User: The target is plasmid stabilization system protein: MDRYTVNTPQTIFDQIKSIKNYIQDVLLSPDAALKTSQLLLEGIKSLQTFPERGFDADEKVGRQISKQYKTFGIVIANRKYLLFYNINTEDKIVNVTHLLPVKSDYAKLFL

The starting design is an antibody Fv: VH: QVQLVESGAEVKKPGSSVKVSCKASGGISSFDAVSWVRQAPGRGLEWMGRFNSLNDKTNYAQNFPGRVTITADKSTSTVYMELRSLTSDDTAVYYCARISIITSSTVWGQGTMVTVSS VL: AIRMTQSPSTLSASVGDRVTITCRASQTVFYSLAWYQQKPGKAPKLLIYDAKKLESGVPSRFSGSGSGTEFTLTISSLQPDDFATYYCQQNTIYYEATFGQGTRLEIK

How does it sit on the target?

Advisor: The heavy chain covers Phe13 and a helical stretch including Leu34, Gln38, Leu41 and Lys45. The light chain meets Gln10, Phe13, Asp14, Lys17 and Asp25. Target residues have no prefix, while binder residues carry H: or L: and are numbered sequentially along each chain. All structures and binding outcomes here are computed, not measured.

User: What does the first step, H:Phe31Ala/H:Ile102Val/L:Tyr94Phe/L:Tyr95Leu, do?

Advisor: Predicted binding is greatly reduced. In the parent sequence, meaning the best design so far, H:Phe31 rests against Leu41 and Glu42, H:Ile102 against Gln38, L:Tyr94 against Thr8 and Phe13, and L:Tyr95 against Gln10. Smaller side chains may cover these surfaces poorly, but the variant cannot be placed reliably and no single mutation can be blamed.

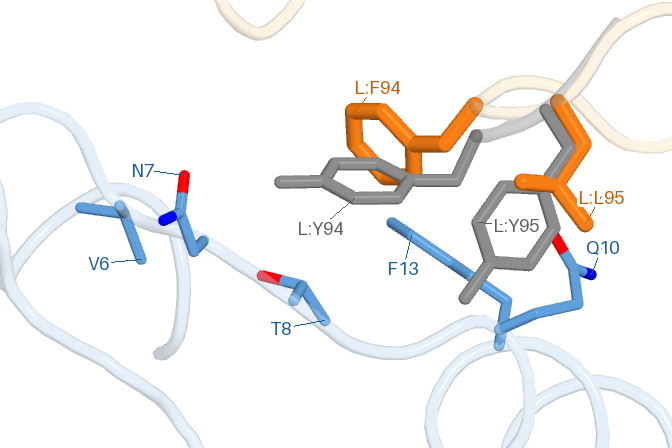
L:Tyr94Phe/L:Tyr95Leu overlaid on the parent pose near Thr8, Gln10 and Phe13, with old side chains gray, new ones orange and target residues blue. In every panel, a dashed line is a polar contact in that particular model; a bond that most other predictions lack is treated as absent in the text.

User: And H:Phe31Tyr alone?

Advisor: The predicted effect is negative. Tyrosine adds a hydroxyl to the ring lying against Leu41 and Glu42. Its new contacts are uncertain, so the cause stays open.

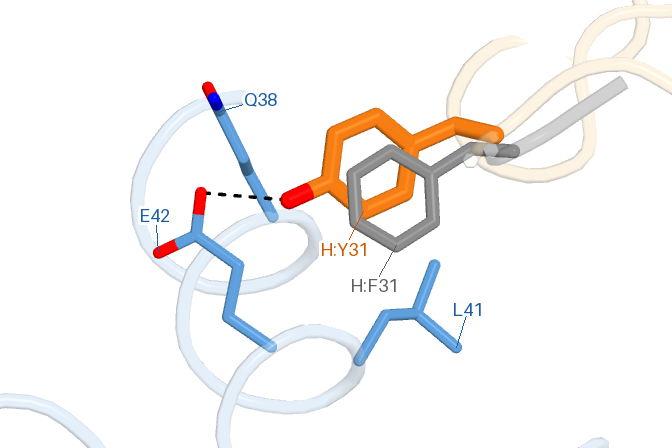
H:Phe31Tyr beside Gln38, Leu41 and Glu42.

User: What about L:Lys53Phe/L:Ile93Thr?

Advisor: That is a large predicted loss. Phenylalanine cannot keep the salt bridge from L:Lys53 to Asp25, and threonine adds polarity where L:Ile93 makes a backbone hydrogen bond to Gln10. Either could matter, and there is no dependable pose to inspect.

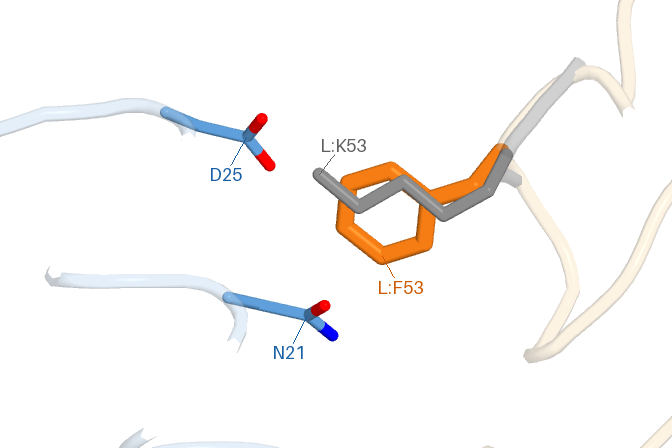
L:Lys53Phe overlaid on the parent pose near Asn21 and Asp25.

User: How does L:Ile93Asn fare?

Advisor: It is less likely to bind, by the model, and its placement is unclear. A backbone bond to Gln10 does not itself require isoleucine, so the side chain's nonpolar character may be what counts.

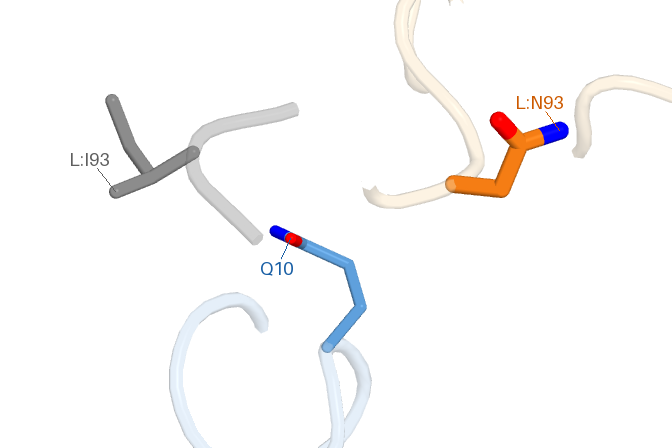
L:Ile93Asn overlaid on the parent pose beside Gln10.

User: The next step is L:Tyr95Phe.

Advisor: Predicted binding is sharply reduced. L:Tyr95 leans on Gln10, and the mutation removes only its hydroxyl, yet the model no longer settles on a pose. The hydroxyl seems to matter, though the contacts do not show why.

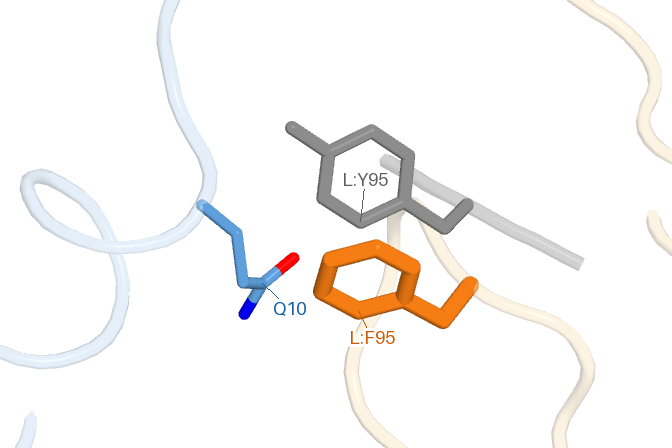
L:Tyr95Phe next to Gln10.

User: What happens with H:Phe31Ser/L:Tyr94Phe?

Advisor: The pair is inferior by the score. Serine gives up the ring covering Leu41 and Glu42, while L:Tyr94 loses its hydroxyl near Thr8 and Phe13. Lost packing is plausible, but the new arrangement is uncertain and the effects cannot be separated.

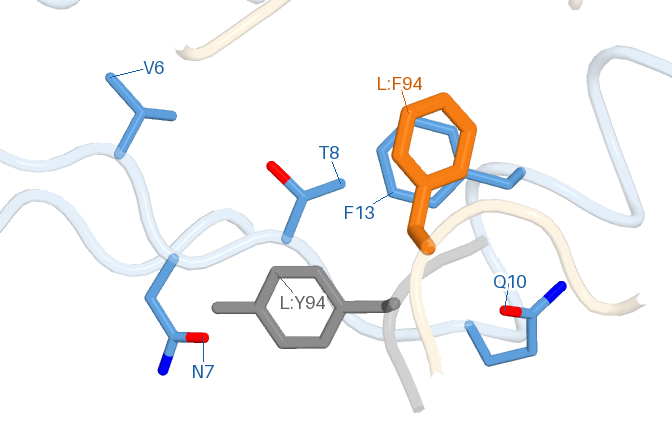
L:Tyr94Phe near Thr8, Gln10 and Phe13.

User: And H:Phe31Glu?

Advisor: The predicted effect is strongly negative. No trustworthy pose emerges, but in the parent arrangement a carboxylate would sit beside nonpolar Leu41 and acidic Glu42, probably suiting neither.

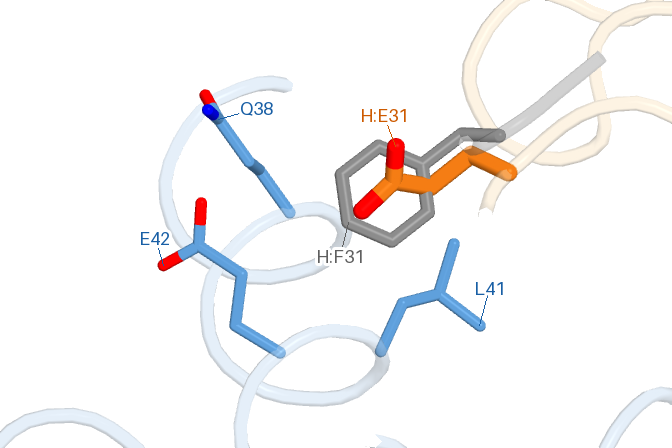
H:Phe31Glu with Gln38, Leu41 and Glu42.

User: What does L:Phe30Tyr do?

Advisor: It gives a predicted loss, so the starting design remains the parent sequence. L:Phe30 lies against Asp14. An added hydroxyl might be awkward to accommodate there, but the variant's contacts are too uncertain to say.

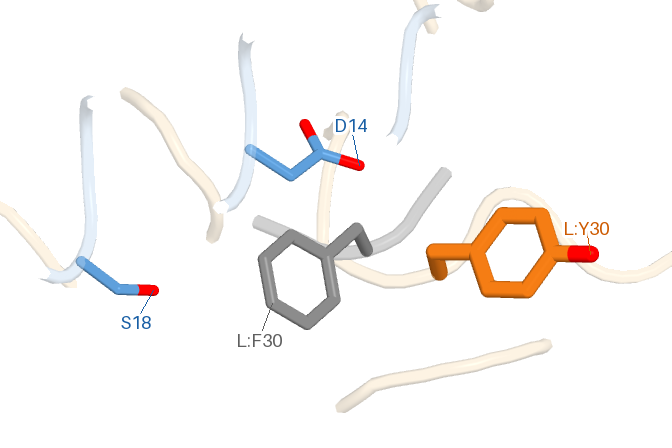
L:Phe30Tyr overlaid on the parent pose near Asp14 and Ser18.

User: How about L:Ser32Asn?

Advisor: Predicted binding is improved. Serine hydrogen bonds to Lys17, and asparagine keeps that bond while also reaching Asp14. Its longer amide side chain can both donate and accept hydrogen bonds, which likely suits these neighbouring acidic and basic residues. The mutation enters the parent sequence.

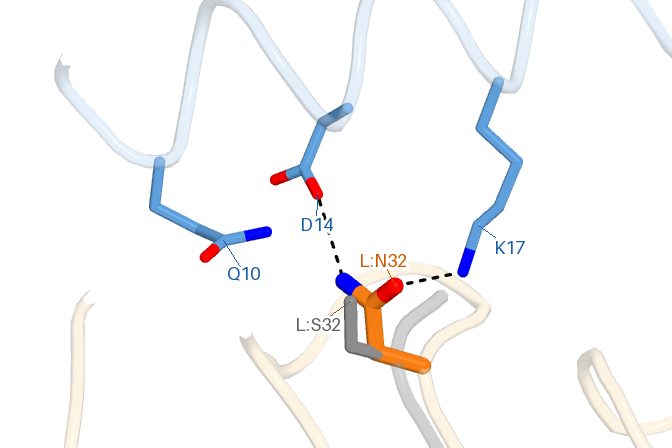
L:Ser32Asn among Gln10, Asp14 and Lys17.

User: The next step is L:Ile93Leu.

Advisor: This variant is more likely to bind, by the model, and is carried forward. The backbone bond to Gln10 persists, and leucine adds packing against Phe13. Since the side chains are isomers, shape is the probable reason: branching farther from the backbone may bring nonpolar surface to the ring. That also fits the predicted losses in variants with asparagine or threonine here.

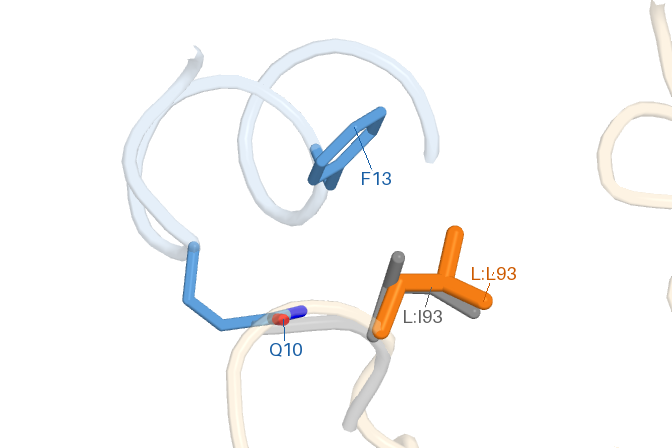
L:Ile93Leu beside Gln10 and Phe13.

User: What comes of H:Phe31Tyr/H:Leu54Phe/L:Glu55Gln/L:Tyr94Ser?

Advisor: It is a predicted gain, and all four mutations join the parent sequence. H:Phe54 keeps leucine's packing with Phe13, Leu41 and Lys45 and extends to Ile44, suggesting that the ring fills this hydrophobic patch more fully. The backbone bond to Lys45 stays, while that to Gln48 goes.

L:Ser94 gives up packing with Thr8 and Pro9 but adds hydrogen bonds to Gln10 and the backbone of Thr8. Nearby, L:Phe30 picks up Lys17. Neither L:Glu55 nor L:Gln55 contacts the target consistently. H:Tyr31 retains Leu41 but loses Gln38 and Glu42. Alone it was unfavorable, so its companions may offset it or change its surroundings. No single mutation can take the credit.

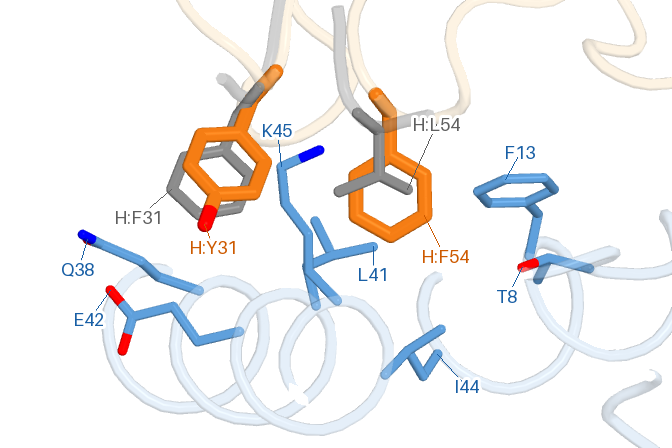
H:Leu54Phe/H:Phe31Tyr around Phe13, Leu41, Glu42, Ile44 and Lys45.

User: And H:Phe54Met/H:Ile102Ser?

Advisor: That is far inferior by the score. Methionine still meets Phe13 and Leu41 but loses Ile44 and Lys45. Serine trades isoleucine's packing with Gln38 and backbone bond to Lys20 for a backbone bond to Ser37. The binder shifts, gaining heavy chain contacts with Thr8, Gln10 and Phe13 while L:Phe30 and L:Asn32 let go of Asp14. Nonpolar bulk at one or both mutated sites probably helps hold the pose.

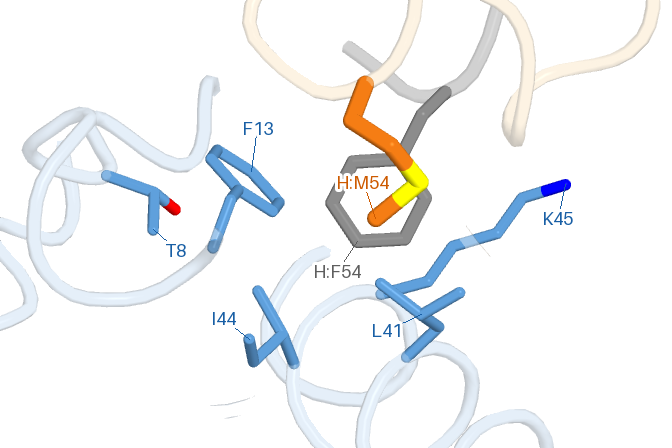
H:Phe54Met near Phe13, Leu41, Ile44 and Lys45.

User: What does H:Asp32Tyr do?

Advisor: Predicted binding is greatly reduced. Neither residue has a lasting target contact, but the binder moves. H:Ile101 leaves Leu41, L:Phe30 leaves Asp14, and H:Phe54 loses its backbone bond to Lys45. New contacts from H:Ser30 and H:Asn55 apparently do not compensate. The bulky ring may act indirectly by reshaping its loop.

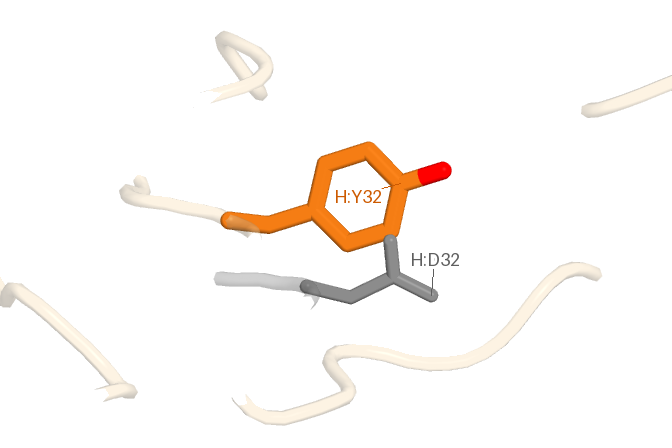
H:Asp32Tyr, with no target residue near enough to draw.

User: How does H:Ala33Gly turn out?

Advisor: The predicted effect is negative, and the parent sequence stands. Neither residue steadily touches the target. H:Tyr31 gains contacts with Gln38 and Glu42 while L:Phe30 loses Lys17, which does not clearly explain the result. Glycine may loosen the loop.

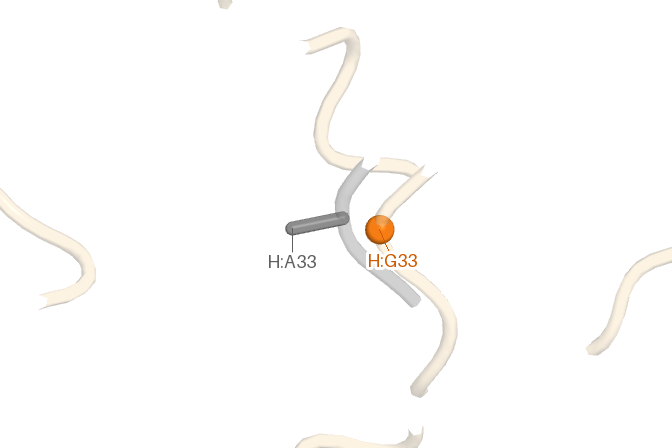
H:Ala33Gly, with no target residue in drawing range.

User: What about H:Asn55Leu/L:Lys53Asn?

Advisor: The pair is superior by the score and is kept. H:Asn55 only grazes Val6, whereas leucine lies against Phe13, a natural partner for a nonpolar side chain. L:Asn53 hydrogen bonds to Gln24, and L:Lys52 takes over the salt bridge to Asp25. These changes appear to outweigh the lost bond from H:Lys57 to Asn7, though each mutation's share is unknown.

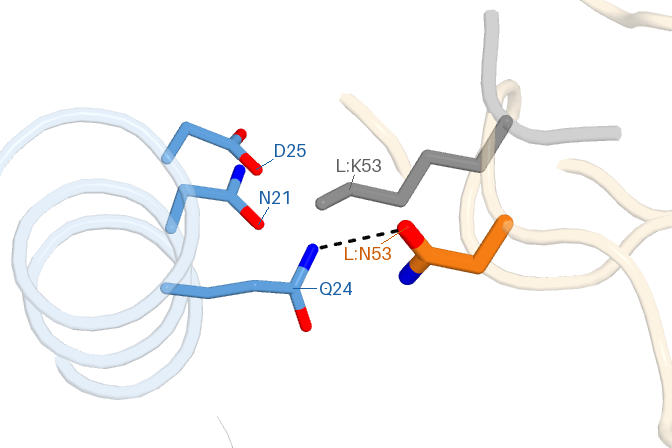
L:Lys53Asn beside Asn21, Gln24 and Asp25.

User: Which design is best overall?

Advisor: The one from that last step, a large predicted gain over the start: VH: QVQLVESGAEVKKPGSSVKVSCKASGGISSYDAVSWVRQAPGRGLEWMGRFNSFLDKTNYAQNFPGRVTITADKSTSTVYMELRSLTSDDTAVYYCARISIITSSTVWGQGTMVTVSS VL: AIRMTQSPSTLSASVGDRVTITCRASQTVFYNLAWYQQKPGKAPKLLIYDAKNLQSGVPSRFSGSGSGTEFTLTISSLQPDDFATYYCQQNTLSYEATFGQGTRLEIK

It carries H:Phe31Tyr/H:Leu54Phe/H:Asn55Leu and L:Ser32Asn/L:Lys53Asn/L:Glu55Gln/L:Ile93Leu/L:Tyr94Ser, and its interface is modelled with confidence.

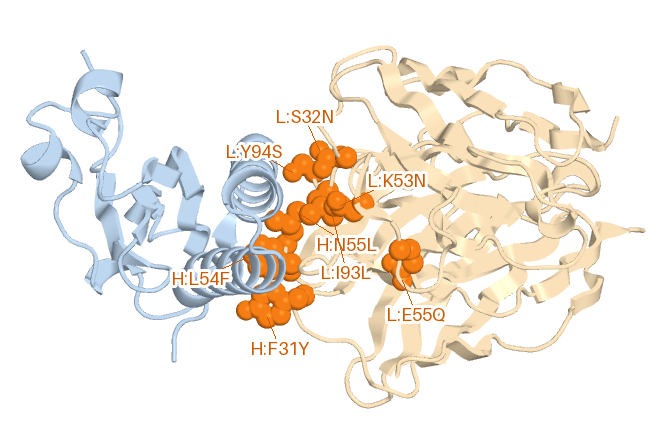
The whole final complex, with the target pale blue, the binder pale orange and side chains that differ from the start as orange spheres.

User: So what does this target want from a binder?

Advisor: The predictions favor nonpolar cover over Phe13, Leu41 and Ile44: an aromatic ring at H:54, leucines at H:55 and L:93, and H:Tyr31 and H:Ile101 against Leu41, with H:Ile102 alongside on Gln38. They also favor matched polar partners, namely L:Asn32 for Asp14 and Lys17, L:Asp50 for Lys17 and Lys20, L:Asn53 for Gln24, and a lysine within reach of Asp25. Gln10 is held by the loop containing L:Ser94 and L:Tyr95. Of the retained mutations, only L:Ser32Asn and L:Ile93Leu show a predicted gain in isolation.

The predictions disfavor an acid at H:31 and a polar residue at L:93. Less certainly, since these changes come in combinations, they disfavor shrinking H:31, H:54 or H:102. They also argue against swapping phenylalanine and tyrosine at L:30 or L:95, and against tyrosine at H:32 or glycine at H:33, even though those heavy chain positions make no steady contact with the target.